Designing a nanobody against a DUF985 domain-containing protein

The nanobody covers a patch of this bacterial DUF985 domain-containing protein where strands meet loops. Prolines, phenylalanines and a valine provide nonpolar surface, alongside charged arginine and glutamate side chains.

Target: MTADEVIALLGLVPHPEGGHFRETFRDPTEVAPGRAASTAIYFLLAKGERSHWHRVDAAEVWHWHGGAPLRLSVAADRATPETVTLGQNLAAGERPQAVVPAHAWQAAESLGDWTLVGCTVAPGFSFETFELAPPDFAP

Starting nanobody: EVQLVESGGGVVQPGGSLRLSCVASRITLSNYMIAWYRQTPGNQRDWLATIYGKKVTRYADSVKGRFTVSRDNAKNTVYLQMNSLRPEDTALYYCRDPLEEYWGQGTLVTVSS

Numbering runs sequentially along each chain, without an antibody scheme. Initially, binder Met33 in CDR1 rests on target Phe21, binder Tyr52 and Arg58 in CDR2 meet target Pro16, and binder Leu99 in CDR3 lies against target Val13 and Arg22.

All structures and binding effects here are computed estimates, presumably reasonable but never measured. Each variant is built on the best design so far, called the parent, and compared with it.

1. Binder Val56 grazes target Pro16 and Leu132, while Leu99 rests on target Val13 and Arg22. Do Val56His and Leu99Ile make a weaker or stronger partner? Prediction: Weaker, it appears, so the parent stays. No reliable pose emerges. Polar histidine may suit its nonpolar neighbours poorly, but the two swaps cannot be separated.

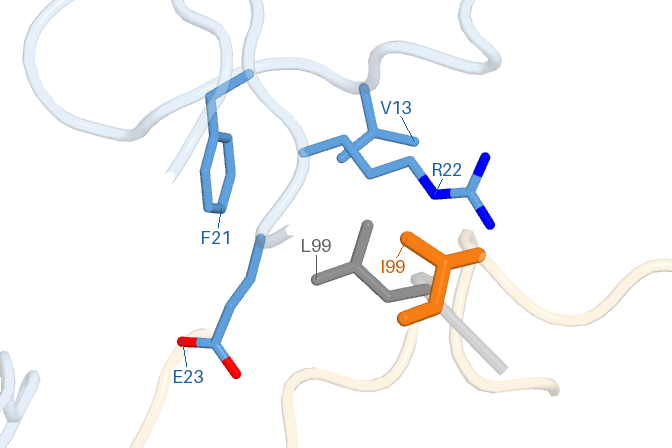
Leu99Ile near target Val13, Phe21 and Arg22, with the old side chain gray, the new one orange and target residues blue. The close-ups each come from a single predicted structure, whose polar contacts are dashed; the text goes by what most predictions agree on, which may be fewer bonds.

2. Binder Asn31 brushes target Ser126 and Glu128, and Tyr52 lies against target Pro16 and Phe127. Are Asn31Lys and Tyr52Thr tolerated without loss of affinity? Prediction: No, much of the computed affinity is lost. The binder's placement becomes uncertain. In this parent, perhaps nothing compensates for removing the broad aromatic ring.

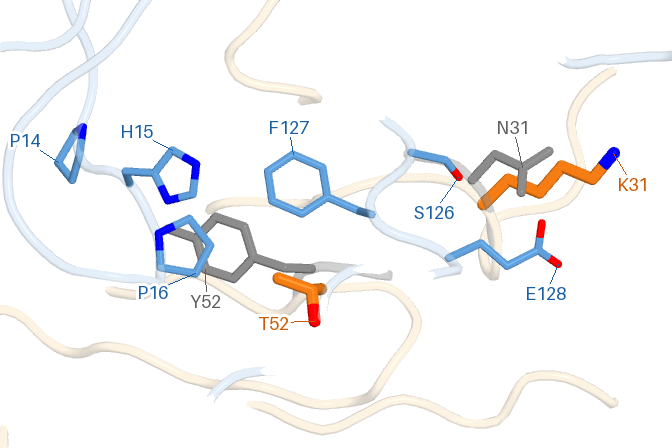
Tyr52Thr and Asn31Lys near target Pro16, Ser126, Phe127 and Glu128.

3. Binder Met33 sits on target Phe21, and Val56 just reaches target Pro16 and Leu132. Are Met33Leu and Val56Ile likely to hurt the interaction? Prediction: No, they should help greatly, and this variant becomes the parent. Leu33 spans target Phe21 and Phe127, while Ile56 settles against target Pro16 and Phe130. New hydrogen bonds join binder Tyr52 to the target's Pro14 backbone, and the binder's Lys54 backbone to target Glu128. Together, the branched side chains probably fill the nonpolar patch more snugly.

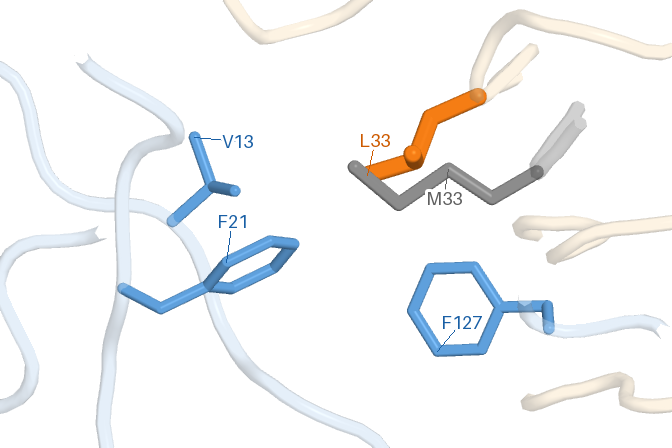
Met33Leu beside target Val13, Phe21 and Phe127.

4. Binder Tyr52 and Arg58 hydrogen-bond to the target backbone at Pro14 and Pro16, respectively, while Gly53 skims target Phe127 and Glu128. With Tyr52Trp, Gly53Ile and Arg58Trp, does the binder become less sticky? Prediction: Yes, far less sticky in the model, with no dependable pose. Three bulky replacements may crowd CDR2 and disrupt both bonds.

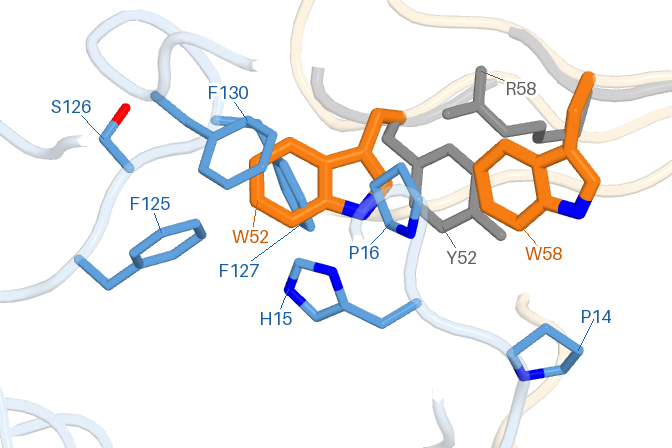
Tyr52Trp and Arg58Trp laid onto the parent's pose, near target Pro14, Pro16 and Phe127.

5. Binder Lys54 leans on target Glu128, and Ile56 on target Pro16 and Phe130. A quick check on Lys54Arg with Ile56Val: gain, loss, or wash? Prediction: Loss. Both positions keep their partners, and Arg54 even adds a salt bridge to target Glu128. The contacts do not explain the result, though the smaller valine may fill its space less well.

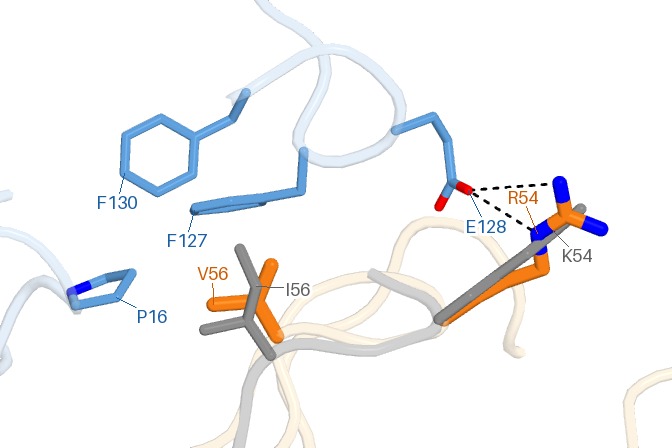
Ile56Val and Lys54Arg beside target Pro16, Glu128 and Phe130.

6. Binder Leu33 touches target Phe21 and Phe127, Tyr52 bonds to the target's Pro14 backbone, and Leu99 covers target Val13 and Arg22. Could Leu33Ile, Tyr52Phe and Leu99Asn cost some grip? Prediction: Yes, the modelled grip loosens. Ile33 and Phe52 preserve their packing, but phenylalanine lacks the hydroxyl for that hydrogen bond. Asn99 retains only a backbone hydrogen bond to target Arg22. These losses probably outweigh binder Pro98's closer contact with target Val13.

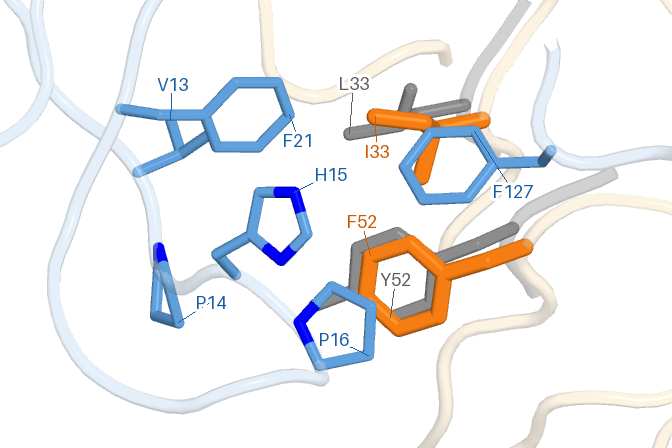
Tyr52Phe and Leu33Ile near target Pro14, Pro16, Phe21 and Phe127.

7. Binder Leu33 meets target Phe21 and Phe127, and Ile56 meets target Pro16 and Phe130. Is the variant with Leu33Pro and Ile56Asp a weaker or stronger partner? Prediction: Far weaker, it appears, and no convincing complex emerges. Proline may distort the backbone, while aspartate brings a charge that is costly to bury against nonpolar rings.

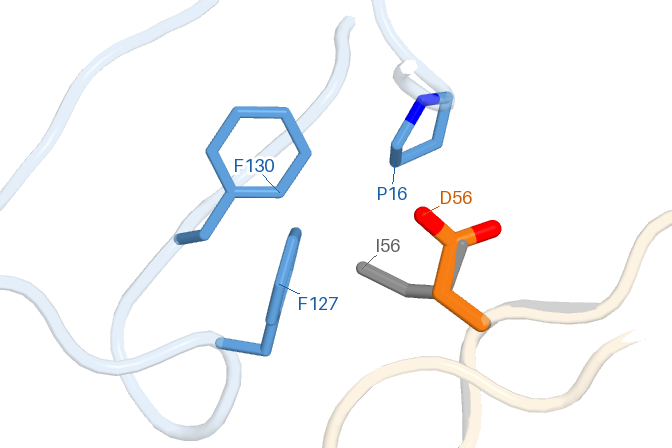
Ile56Asp laid onto the parent's pose, beside target Pro16, Phe127 and Phe130.

8. Binder Leu33 bridges target Phe21 and Phe127, and the Lys54 backbone bonds to target Glu128. Can affinity survive Leu33Gly and Lys54Asn intact? Prediction: No, expected affinity falls sharply. The pose shifts, Gly33 makes no lasting contact, and Asn54 hardly reaches target Glu128. Binder Tyr32 gains packing and a hydrogen bond with target Glu23, apparently too little to replace what is lost.

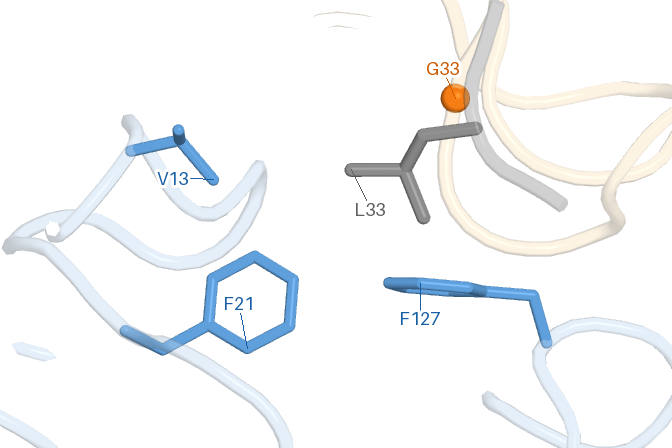
Leu33Gly beside target Val13, Phe21 and Phe127.

9. Binder Tyr52 and Ile56 share target Pro16 and also touch target Phe127 and Phe130, respectively. Are Tyr52Pro and Ile56Pro likely to harm the interaction? Prediction: Yes, they likely harm it severely. The pose cannot be trusted. Proline restricts the backbone and lacks an amide hydrogen, so two of them may misshape CDR2.

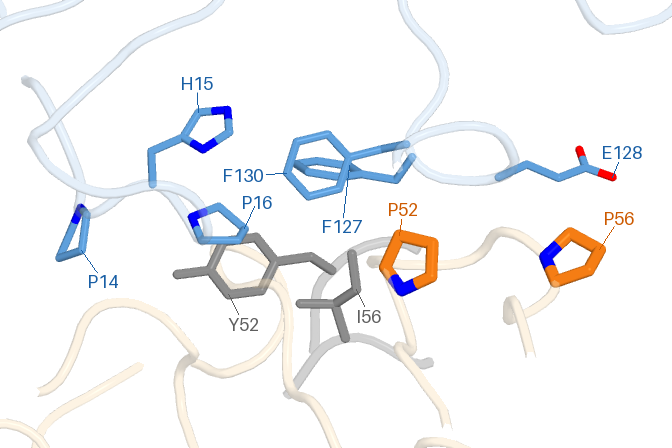
Tyr52Pro and Ile56Pro near target Pro16, Phe127 and Phe130.

10. Binder Lys54 contacts target Glu128, while Arg58 rests on target Pro16 and hydrogen-bonds to its backbone. Do Lys54Tyr and Arg58Leu make the binder less sticky? Prediction: Yes, it is expected to be less sticky. Tyr54 preserves lysine's contacts. Leu58 still touches target Pro16, but its side chain cannot donate a hydrogen bond, a plausible cause of the decline.

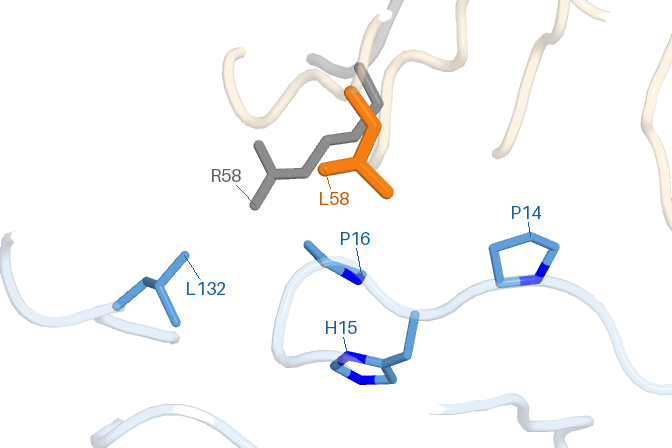
Arg58Leu near target His15, Pro16 and Leu132.

11. Binder Tyr52 engages target Pro14, Pro16 and Phe127, Ile56 meets target Pro16 and Phe130, and Pro98 grazes target Val13. Tyr52Thr, Ile56Val and Pro98Asp together: gain, loss, or wash? Prediction: A large loss. With no credible pose, the cause is unclear, though shrinking two CDR2 side chains at once may leave target Pro16 poorly covered.

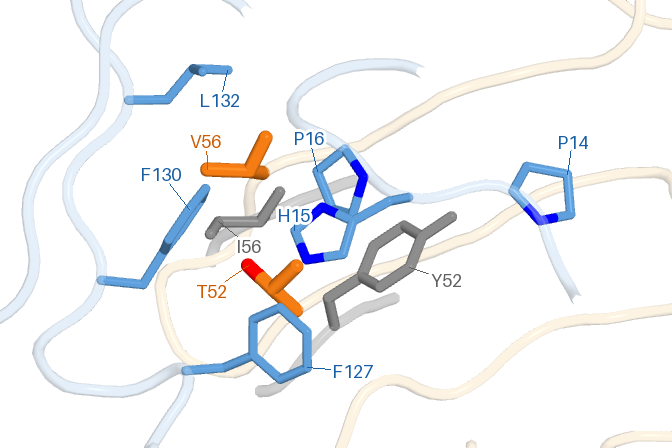
Tyr52Thr and Ile56Val near target Pro16, Phe127 and Phe130.

12. Binder Lys54 lies against target Glu128, while Leu99 covers target Val13 and Arg22, bonding to the latter through its own backbone. Could Lys54Gln and Leu99Lys loosen the grip? Prediction: Yes, the computed grip slackens. Gln54 keeps the old contacts, but Lys99 only brushes target Arg22. Lost nonpolar packing and repulsion between positive charges are likely reasons.

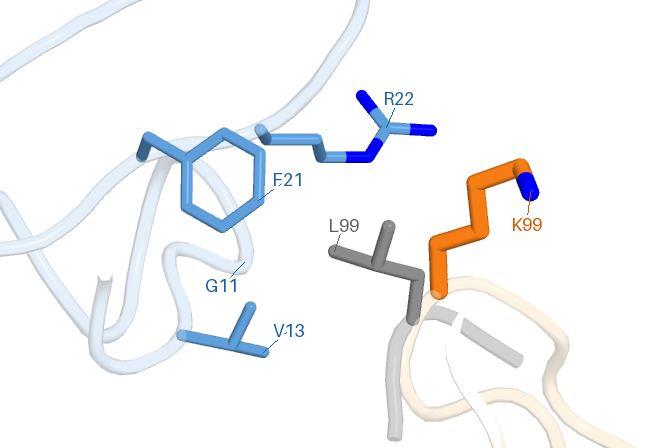
Leu99Lys beside target Val13, Phe21 and Arg22.

13. Binder Tyr52 rests on target Pro16 and Phe127, Gly53 skims target Phe127 and Glu128, and Leu99 meets target Val13 and Arg22. Do Tyr52Ala, Gly53Met and Leu99Arg give a weaker or stronger partner? Prediction: Much weaker, it appears, with no well-defined placement. Alanine offers little packing, methionine may crowd the loop, and arginine may repel target Arg22.

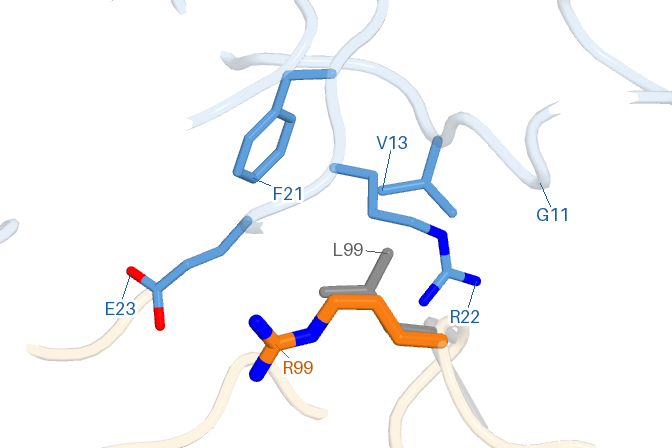
Leu99Arg laid onto the parent's pose, near target Val13, Phe21 and Arg22.

14. Binder Tyr52 engages target Pro14, Pro16 and Phe127, Gly53 lightly touches target Phe127 and Glu128, and Pro98 brushes target Val13. Are Tyr52Val, Gly53Asn and Pro98Phe tolerated? Prediction: No, modelled affinity drops steeply. The new contacts are uncertain. Valine cannot supply tyrosine's hydrogen bond, and the loop may need glycine's small size or flexibility.

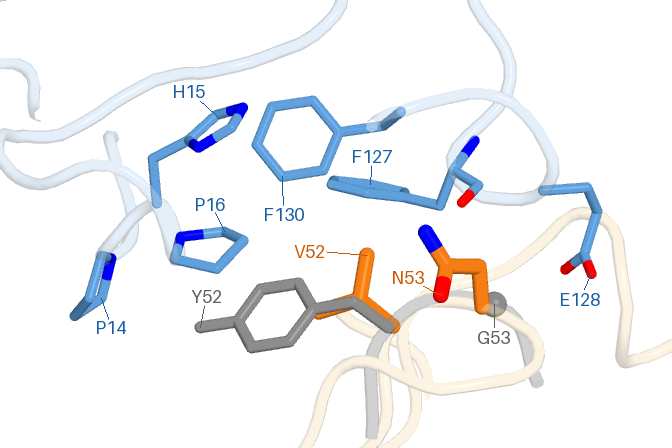
Tyr52Val and Gly53Asn laid onto the parent's pose, near target Pro16, Phe127 and Glu128.

15. Binder Ser30 and Tyr32, both in CDR1, make no consistent contact with the target. Are Ser30Arg and Tyr32Ser likely to hurt the interaction? Prediction: No, they should help, and both pass into the new parent. Arg30 only grazes target Gly34 and Ser32 has no stable partner, but binder Asn31 gains a hydrogen bond to target Ser126. The benefit may be indirect, through an adjustment of the loop.

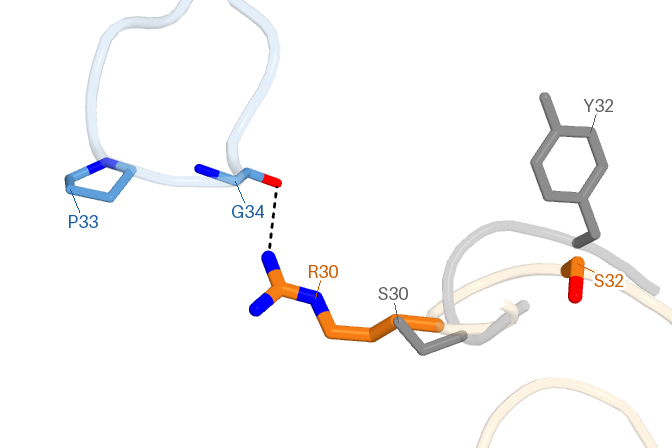
Ser30Arg and Tyr32Ser with target Pro33 and Gly34.

16. Binder Asn31 now bonds to target Ser126, and Tyr52 still engages target Pro14, Pro16 and Phe127. With Asn31Lys and Tyr52Thr, does this parent become less sticky? Prediction: Yes, less sticky in the model. Thr52 keeps its packing in a shifted pose. Binder Leu33 gains target Pro16, framework Trp47 reaches target Pro14, and Ile56 trades target Pro16 for Leu132. However, hydrogen bonds from binder positions 31, 52, 54 and 58 disappear, probably outweighing those gains.

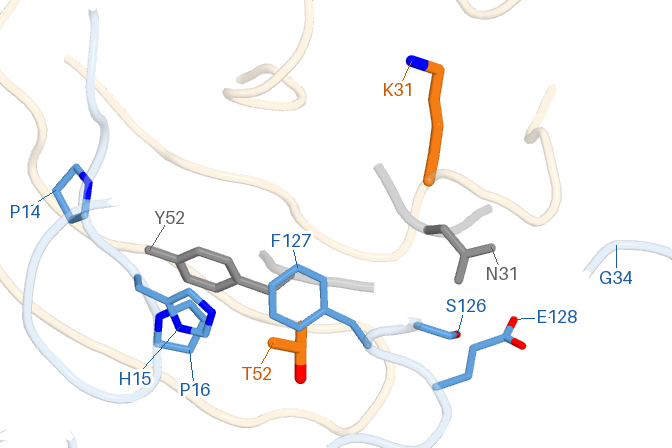
Tyr52Thr and Asn31Lys near target Pro14, Pro16, Ser126 and Phe127.

17. Binder Tyr52 contacts target Pro14, Pro16 and Phe127, Pro98 skims target Val13, and Leu99 covers target Val13 and Arg22. Tyr52Thr, Pro98Asp and Leu99Ile: gain, loss, or wash? Prediction: Gain, and all three swaps are kept. The binder repositions, with Thr52 on target Pro16 and Phe127, Asp98 against target Val13, and Ile99 on target Phe21 and Phe127. Binder Arg30 forms a salt bridge with target Glu128, while binder Leu33 and Trp47 gain target Pro16 and Pro14, respectively. The earlier hydrogen bonds from binder positions 31, 52, 54 and 99 go, and Ile56 leaves target Pro16. The new packing and salt bridge plausibly compensate. Each swap also occurs in a poorer variant, so its value seems to depend on the surrounding sequence.

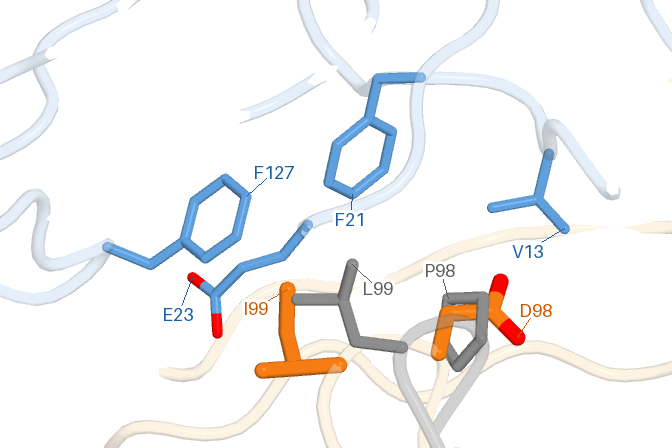
Leu99Ile and Pro98Asp near target Val13, Phe21 and Phe127, with the old binder laid onto the new pose.

Variant 17 is the best overall, with a confidently modelled interface and far better predicted binding than the start. It carries Ser30Arg, Tyr32Ser, Met33Leu, Tyr52Thr, Val56Ile, Pro98Asp and Leu99Ile.

Final nanobody: EVQLVESGGGVVQPGGSLRLSCVASRITLRNSLIAWYRQTPGNQRDWLATITGKKITRYADSVKGRFTVSRDNAKNTVYLQMNSLRPEDTALYYCRDDIEEYWGQGTLVTVSS

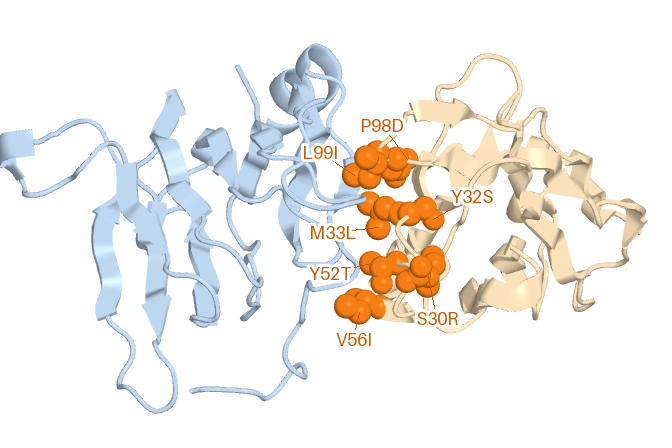
The final complex, with the target pale blue, the binder pale orange and side chains that differ from the start as orange spheres.

The predictions favor branched, nonpolar side chains over this target's rings: binder Leu33 on target Pro16, Phe21 and Phe127, Ile99 on the same two phenylalanines, and Ile56 on target Phe130 and Leu132. Binder Trp47, Thr50 and Asp98 extend the coverage over target Pro14, Pro16 and Val13, respectively. Binder position 52 needs to cover target Pro16 and Phe127. Tyrosine serves in the earlier pose, while threonine comes out ahead only in the final combination.

Around that core, the predictions favor long polar side chains. Binder Arg58 hydrogen-bonds to the target backbone at His15 and Gly19, and Lys54 to the target backbone at Glu128. Salt bridges link binder Arg30 to target Glu128 and binder Glu101 to target Arg22.

They disfavor binders carrying glycine or proline at 33, prolines at 52 and 56, replacements for Gly53, smaller or polar residues at 56, leucine or tryptophan at 58, or asparagine or a positive charge at 99. Because every variant combines swaps, these preferences are inferences, best judged together with the neighbouring residues and the pose.